The target is a cytoplasmic protein from a candidate division WOR-3 bacterium.

Target sequence: MKKVALFTFNTDPVAFAHALLNAIEMRAKGWDAKVVIEGDSVKFVSLLRNETKPFADVWRRARDTGAIDCVCKACARKAGVEPAAIEQDLMLCSEMNGHPSMARFMEQGYEVVVV

Starting nanobody, numbered sequentially along the chain: EVQLLESGGGLVQPGGSLRLSCAASGRTFSPYASAWFRQAPGKERELVSEISHRGRTRYADSVKGRFTISRDNSKNTLYLQMNSLKPEDTAVYYCNAVYFGRRGNENYWGQGTLVTVSS

Folding the sequences together gives this model.
């Protein structure tokens, strides 16, 4: 079984949506695919709650499948989106100085992809 | 720790029905997301159906209208009702569940149950 962790940093909504679409496809193939939301891309956790926004449906699909591993806690706090993450039942990861650890995924056999 | 145990597989003729069950032990609350996957001989594993913690369902196009996923949270059990079975549905069927853990989500898989659709 292939294991992929997609770390999102990019603030371009198309780049963010493509990370989600690929994770959805990877899971449909039976892969262990996870998305970790970091940096300024945490803004999409709040913005894409609005179903009229482009890619809001892609965001909902990714959440519904369990593909969203976590949102960076420090980044979410700084951007003011921590409440939006909690409201959507998303985990906040902080194991590496308030941020998600790429090394943890690598030690667990994940290929890490940064987008 | 969660253990997933599939049951209900077997031999059935084309047009028949089977109901698969997946019982979870080791936790008393519902998973965040649950799914059935299948793997036919010589093929890659594929998603058959999934259900989110809020009850939203999705189906592979090849099974829409014939298969129904459901969940009984009081029994901590996931079901797959398979109707109008075809030889193409022959596969090992796997239960998958995603739970929140201390450091992110945790994927659990069952051992699989064989479904054979043959005359």
């Amino acid at each position: 079984m292939k294991k992929v962790a997609l770390f999102t940093f990019n603030t371009d909504p198309v780049a963010f949506a493509h990370a989600l679409l690929n994770a959805i496809e990877m899971r449909a193939k039976g892969w262990d695919a996870k998305v970790v939301i970091e940096g300024d891309s945490v803004k999409f956790v709040s913005l894409l709650r609005n179903e009229t926004k482009p890619f809001a449906d892609v965001w909902r699909r990714a959440r519904d499948t369990g593909a969203i591993d976590c949102v960076c806690k420090a980044c979410a706090r700084k951007a003011g989106v921590e409440p939006a993450a909690i409201e959507q039942d998303l985990m906040l990861c902080s194991e590496m100085n308030g941020h998600p650890s790429m090394a943890r995924f690598m030690e667990q056999g994940y290929e890490v992809v940064v987008v | 720790e969660v253990q997933l145990l599939e049951s209900g597989g077997g031999l059935v003729q084309p047009g028949g029905s089977l109901r698969l069950s997946c019982a979870a032990s080791g936790r008393t609350f519902s998973p965040y997301a649950s799914a059935w996957f299948r793997q036919a001989p010589g093929k890659e594993r594929e998603l058959v159906s999934e259900i989110s913690h809020r009850g939203r369902t999705r189906y592979a196009d090849s099974v829409k209208g014939r298969f129904t996923i459901s969940r009984d949270n009081s029994k901590n059990t996931l079901y797959l009702q398979m109707n109008s079975l075809k030889p193409e549905d022959t596969a090992v069927y796997y239960c998958n569940a995603v739970y929140f853990g201390r450091r992110g989500n945790e994927n659990y898989w069952g051992q699989g149950t064989l479904v054979t659709v043959s005359s």

All structures and outcomes here are computed predictions, and none has been tested in the laboratory.

Against the target, the His53Arg variant is predicted to perform better than the starting sequence. In the binder's CDR2, His53 hydrogen-bonds to target Asp89, whereas the arginine only grazes it, so this contact does not explain the gain. The benefit may lie nearby: binder Tyr32 now rests against Asp89 and binder Glu50 hydrogen-bonds to target Thr65, although binder Arg56 also approaches the like charge of target Arg63. This variant becomes the parent sequence.

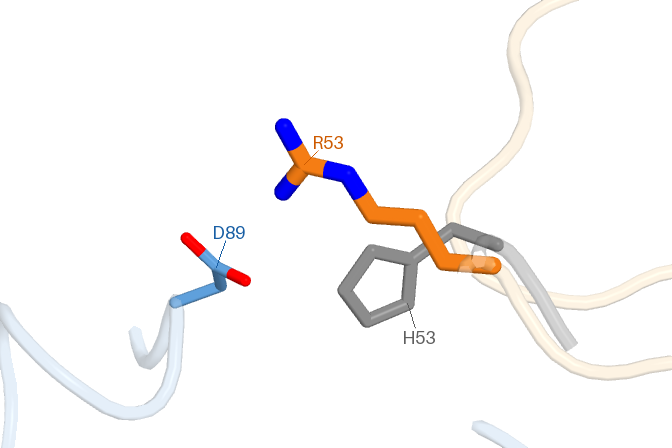
His53Arg beside target Asp89, with the old side chain in gray, the new one in orange and target residues in blue. These views use one predicted model apiece and draw its polar contacts as dashes; the description keeps to bonds found in a majority of the models.

Computed scoring of Tyr32Gln with Asn107Leu places the pair above the parent sequence. In CDR1, Tyr32 lies against target Gly66 and Asp89, while the glutamine keeps only a light touch on Asp89. In CDR3, leucine turns a marginal contact with target Arg27 and Asp32 into close packing, plausibly against the nonpolar parts of their side chains. Binder Phe100 also loses contact with Asp89. Neither replacement can be credited alone, and both are carried forward.

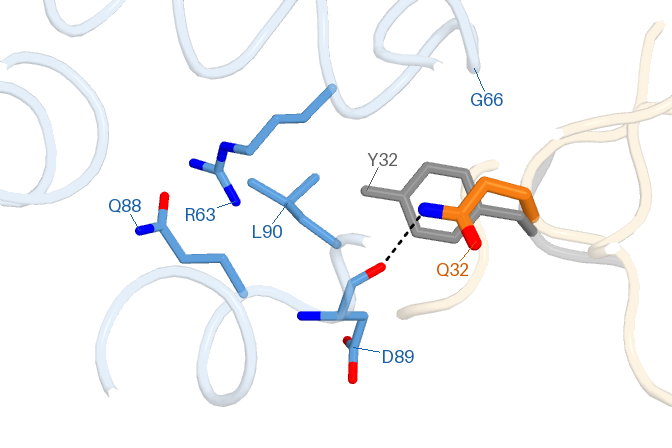
Tyr32Gln with target Arg63, Gly66 and Asp89 among the residues shown.

Predicted binding for the Ser52Met variant shows a large loss relative to the parent sequence. Ser52 in CDR2 sits against target Asp64. With methionine, the binder cannot be placed reliably, so there are no new contacts to interpret. A likely inference is that the long side chain does not fit where serine meets the target helix. Ser52 stays.

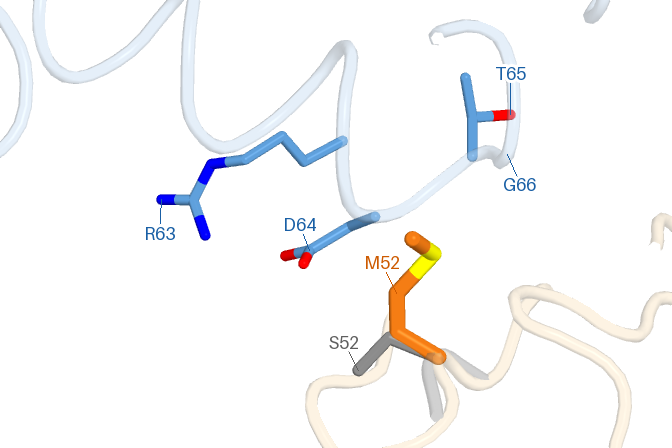
Ser52Met, overlaid on the parent's pose, near target Arg63, Asp64, Thr65 and Gly66.

The variant combining Glu50Ser and Arg56Lys is predicted to perform far worse than the parent sequence. Both positions are in CDR2. Glu50 touches and hydrogen-bonds to target Thr65, while Arg56 lies along target Arg60 and Asp64 and forms a salt bridge with the latter. The variant has no dependable pose. Serine may be too short to reach Thr65, and lysine keeps the charge but lacks arginine's broad hydrogen-bonding group. Either or both could be responsible, and neither is kept.

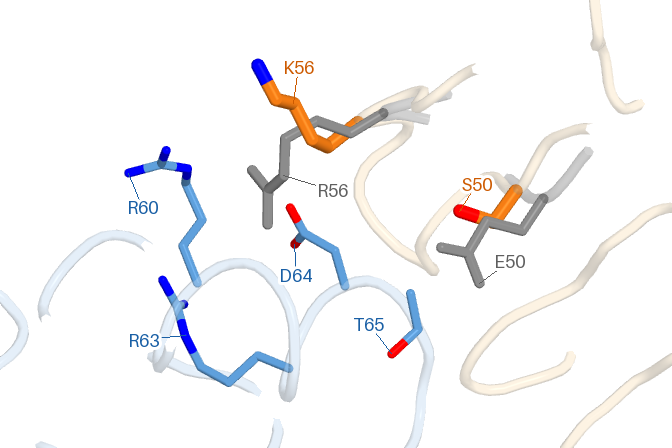
Glu50Ser and Arg56Lys with target Arg60, Arg63, Asp64 and Thr65.

Computed scoring puts Ala33Leu far below the parent sequence. Ala33 in CDR1 rests on target Thr65, as does the leucine. However, binder Glu50 loses both its hydrogen bond and its packing with Thr65, and binder Arg53 loses its packing with target Asp89. The extra bulk probably holds the neighboring side chains away from the target. Alanine is retained.

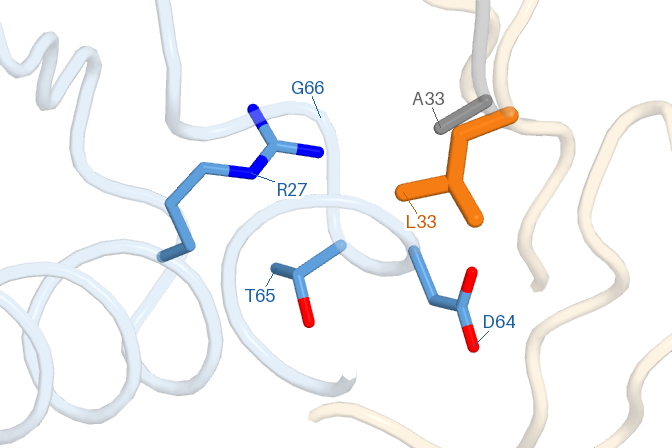
Ala33Leu near target Arg27, Asp64, Thr65 and Gly66.

For Asn105Tyr, the modelled result is a large loss in binding relative to the parent sequence. Asn105 in CDR3 uses its backbone to hydrogen-bond to target Lys34 and Asp69, and also bonds to the backbone of target Ile68. Tyrosine keeps these bonds and adds packing against target Gly66, Ile68 and Asp69. Elsewhere, binder Asn96 loses its hydrogen bond to target Arg27, and binder Arg58 nears the like charge of target Arg60. The large ring may shift the binder at a cost that the added contacts cannot repay. Asn105 stays.

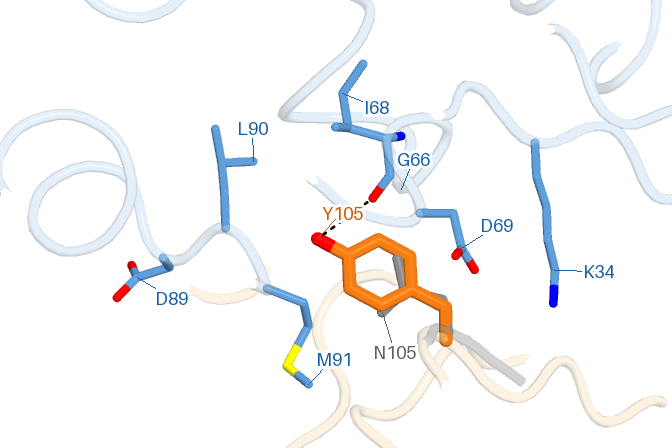
Asn105Tyr with target Lys34, Gly66, Ile68 and Asp69 among the residues shown.

Against the target, the Phe100Arg variant is expected to do better than the parent sequence. Phe100 in CDR3 lies against target Met91. Arginine preserves that contact and adds a salt bridge to target Asp89 and a hydrogen bond to its backbone. It appears to suit a site where a hydrophobic residue adjoins an acid, offering a nonpolar stem to one and a charged tip to the other. The gain comes despite lost packing at binder Phe37, Glu50 and Arg53, and Arg100 joins the parent sequence.

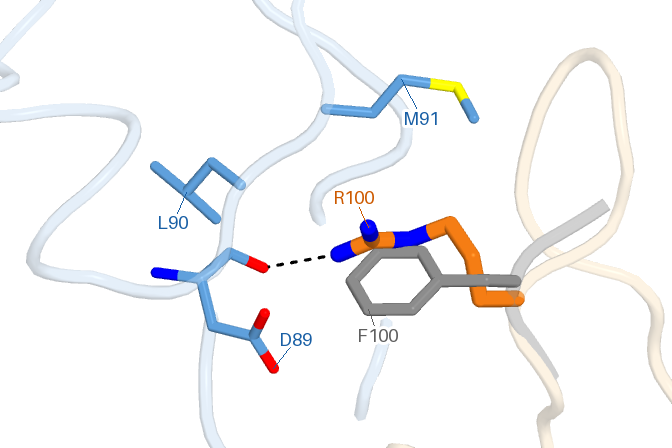
Phe100Arg beside target Asp89, Leu90 and Met91.

Computed scoring of Gly104Lys places it below the parent sequence. Gly104 in CDR3 only skims target Asp69 and Met91, while lysine reaches target Lys34, Gln108 and Tyr110. Binder Asn105 loses a hydrogen bond to the backbone of target Gly66, and binder Arg54 approaches target Arg63. The loop may need glycine's flexibility, and a positive side chain beside Lys34 may also be unfavorable. Glycine is kept.

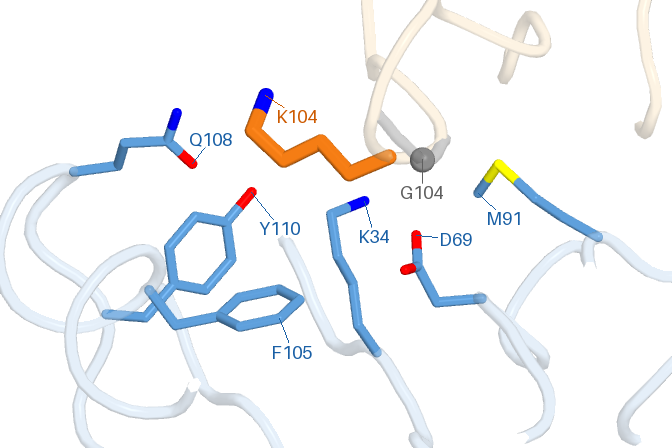
Gly104Lys with target Lys34, Gln108 and Tyr110 among the residues shown.

Predicted binding for the reversion Arg53His is at parity with the parent sequence. In the current parent, Arg53 forms a salt bridge with target Asp89. Histidine hardly reaches that residue, while binder Glu50 regains its packing with target Thr65. Arginine's earlier advantage is no longer evident, perhaps because binder Arg100 now also pairs with Asp89. The parent keeps Arg53.

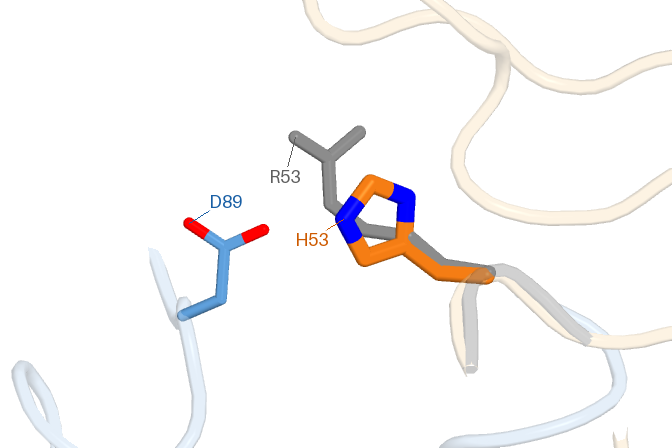
Arg53His beside target Asp89.

The variant with Asn96Ser and Gly101Ser, both in CDR3, is predicted to perform on par with the parent sequence. Asn96 hydrogen-bonds to target Arg27, but the shorter serine makes no consistent contact. Position 101 only brushes target Met91 with either residue. The bond to Arg27 seems dispensable in this combination, so its loss alone is unlikely to explain the Asn105Tyr result. Neither replacement is adopted.

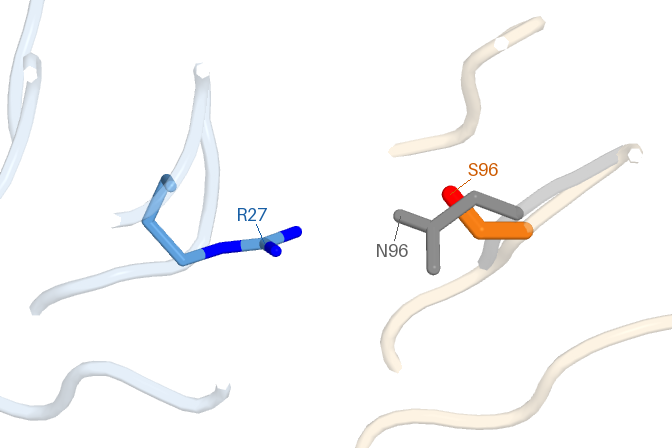
Asn96Ser near target Arg27.

Computed scoring leaves Arg54Lys level with the parent sequence. Arg54 in CDR2 hydrogen-bonds to the backbone of target Glu87, whereas lysine finds no lasting partner. That bond apparently contributes little, though both residues are positive and the role of the charge remains untested. The parent is unchanged.

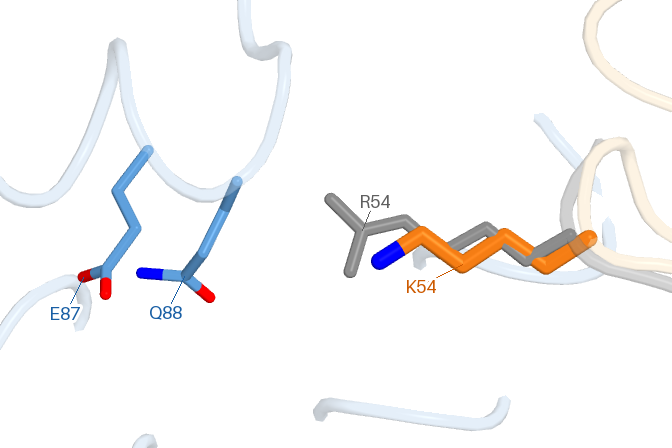
Arg54Lys near target Glu87 and Gln88.

For Arg103Tyr, modelled binding matches that of the parent sequence. Binder Arg103 in CDR3 lies against target Arg104 and bonds to it through the backbone, at the price of bringing two positive charges together. Tyrosine gives up the hydrogen bond, removes the repulsion and contacts target Glu95 as well as Arg104. These effects may cancel, and Arg103 stays.

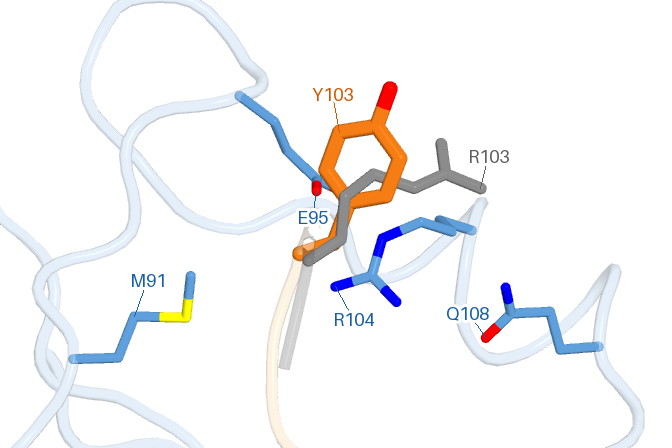
Arg103Tyr with target Met91, Glu95, Arg104 and Gln108.

Against the target, the variant with Arg58Asp and Arg100Ile is predicted to fare far worse than the parent sequence. Arg58 in CDR2 lies against target Arg61 despite their like charges, and aspartate loses the contact instead of forming a salt bridge. Isoleucine at 100 touches target Asp89 but gives up the salt bridge, the hydrogen bond and the contact with target Met91. Binder Arg56 and Arg103 also lose contacts, and gains at binder Gln32, Glu50 and Val98 do not compensate. A cost from removing Arg100 would fit its earlier benefit, but the two effects cannot be separated. Both arginines are retained.

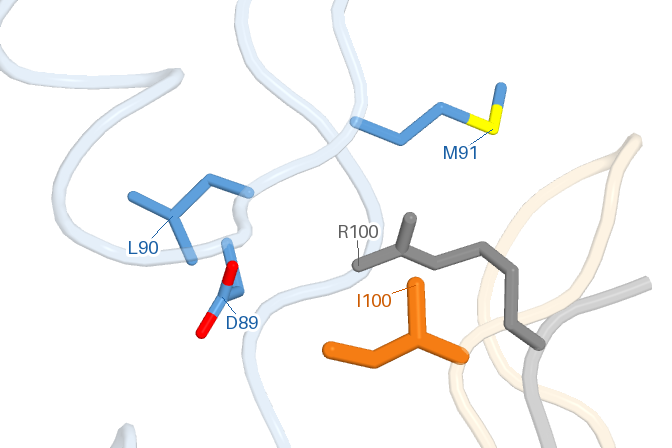
Arg100Ile beside target Asp89, Leu90 and Met91.

Computed scoring of Leu107Gln places it level with the parent sequence. Leucine rests against target Arg27 and Asp32, while glutamine hydrogen-bonds to Arg27. Binder Phe37 and Glu50 regain packing with target Arg27 and Thr65, respectively. Position 107 thus seems to accept either a nonpolar or a polar contact. Leucine remains.

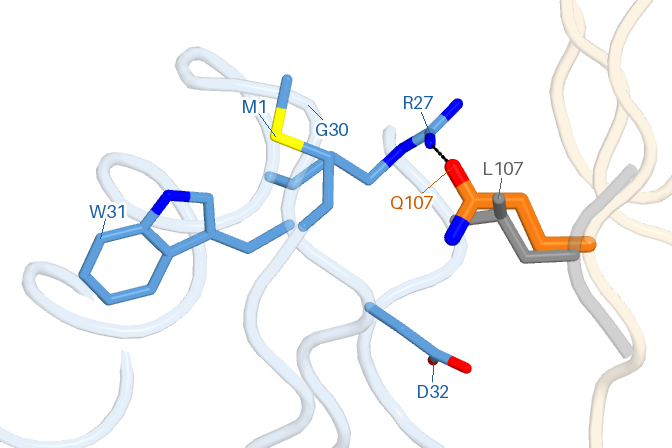
Leu107Gln with target Arg27 and Asp32 among the residues shown.

Predicted binding for Asn105His is about equal to that of the parent sequence. Histidine preserves the backbone hydrogen bonds to target Lys34 and Asp69. Of asparagine's bonds to the backbones of target Gly66 and Ile68, it keeps the first, and it also lies against Gly66. Binder Leu107 loses its packing with target Arg27. A ring is evidently tolerated here, which suggests that tyrosine's problem is its greater size. Asn105 is kept.

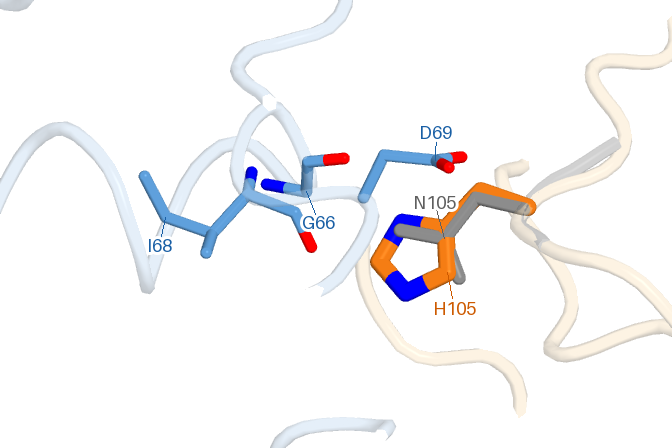
Asn105His near target Gly66, Ile68 and Asp69.

The Asn105Thr variant is expected to perform on par with the parent sequence. Threonine also holds the backbone bonds to target Lys34 and Asp69, and trades the bonds to Gly66 and Ile68 for packing and a further hydrogen bond with Asp69. Binder Gln32, Glu50 and Val98 pick up contacts too. Several modestly sized polar side chains appear able to support the same backbone arrangement. The parent is unchanged.

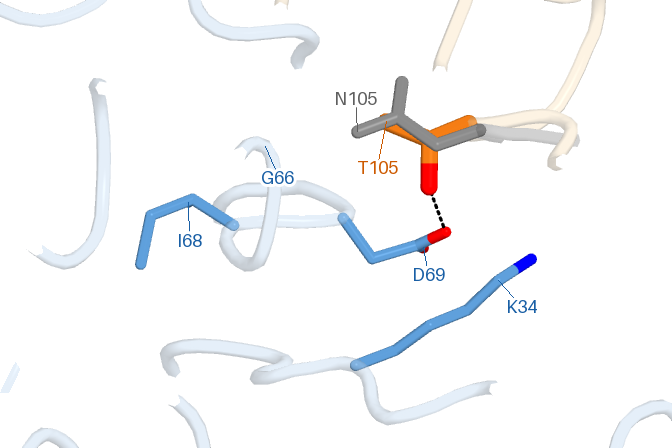
Asn105Thr with target Lys34, Gly66, Ile68 and Asp69.

Computed scoring puts Arg102Tyr level with the parent sequence. Either residue at this CDR3 position makes only glancing contact with target Met91, which probably explains why exchanging a charge for an aromatic ring matters so little. Arg102 stays.

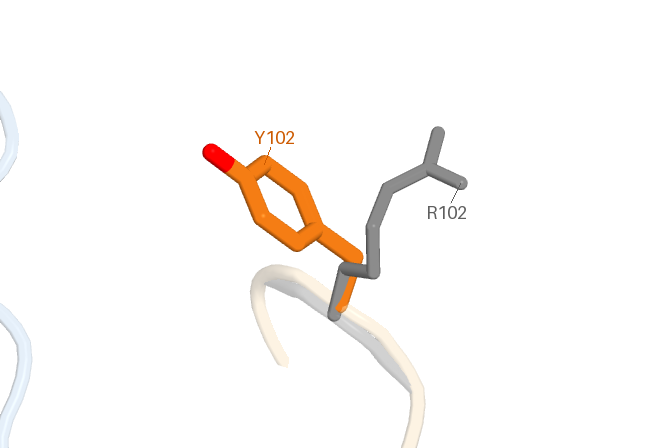
Arg102Tyr, with no target residue near enough to be drawn.

For Arg53Asn with Arg103Ser, the modelled result is parity with the parent sequence. Asparagine gives up the salt bridge to target Asp89, while binder Gln32 gains a hydrogen bond to that residue. Serine keeps the backbone bond to target Arg104 but sheds both the packing and the charge repulsion. As the single replacements at these positions also suggest, neither arginine seems essential. The pair is not adopted.

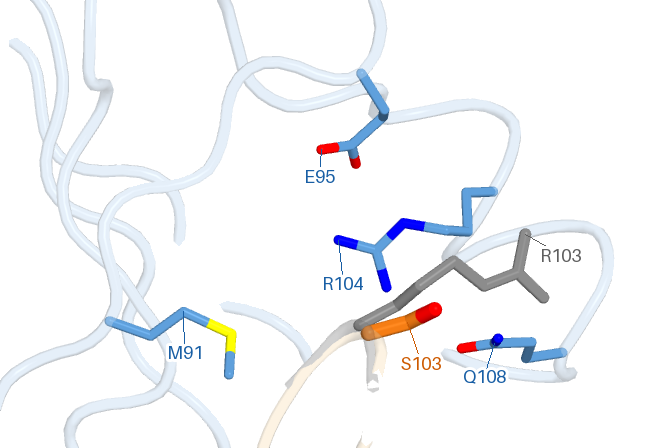
Arg103Ser with target Met91, Glu95, Arg104 and Gln108.

Against the target, Arg53Leu is predicted to perform as well as the parent sequence. Leucine replaces the salt bridge to target Asp89 with simple packing, and binder Glu50 again rests against target Thr65. With Arg100 present, position 53 appears not to need a charge. Arg53 is retained.

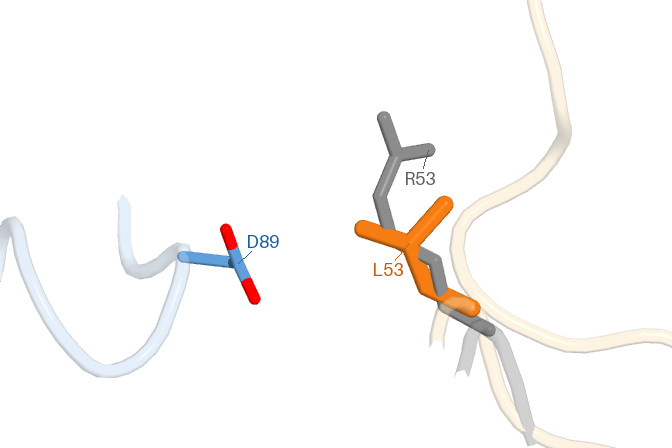
Arg53Leu beside target Asp89.

The best design overall carries Tyr32Gln, His53Arg, Phe100Arg and Asn107Leu. It is predicted to bind far better than the starting nanobody, and its interface is modelled with confidence.

Final sequence: EVQLLESGGGLVQPGGSLRLSCAASGRTFSPQASAWFRQAPGKERELVSEISRRGRTRYADSVKGRFTISRDNSKNTLYLQMNSLKPEDTAVYYCNAVYRGRRGNELYWGQGTLVTVSS

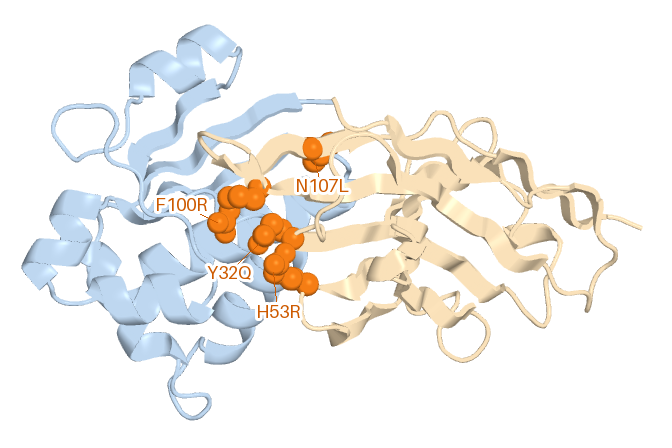
The final complex, with the target in pale blue, the binder in pale orange and side chains that differ from the start as orange spheres.

The predictions favor a binder that meets target Asp89 and Met91 with arginine at position 100, combining a salt bridge with nonpolar contact. Against target Asp64 and Thr65, they favor small residues at binder positions 33 and 52, together with Glu50 and Arg56, which were replaced only as a pair. In CDR3, they favor glycine at 104 and a modestly sized polar residue at 105 (asparagine, histidine or threonine), whose backbone bonds to target Lys34 and Asp69. Leucine or glutamine at 107 can meet target Arg27. Framework residues Phe37, Leu47 and Trp109 cover target Ala28 and Gly30 but were never varied.

In the final design, binder positions 53, 54, 96, 101, 102 and 103 appear tolerant of the replacements tried. The predictions argue against added bulk at 33 or 52, lysine at 104, tyrosine at 105, and the paired replacements Glu50Ser with Arg56Lys and Arg58Asp with Arg100Ile. They also give no reason to add contacts for their own sake, since a side chain that touches more of the target can cost its neighbors their hydrogen bonds.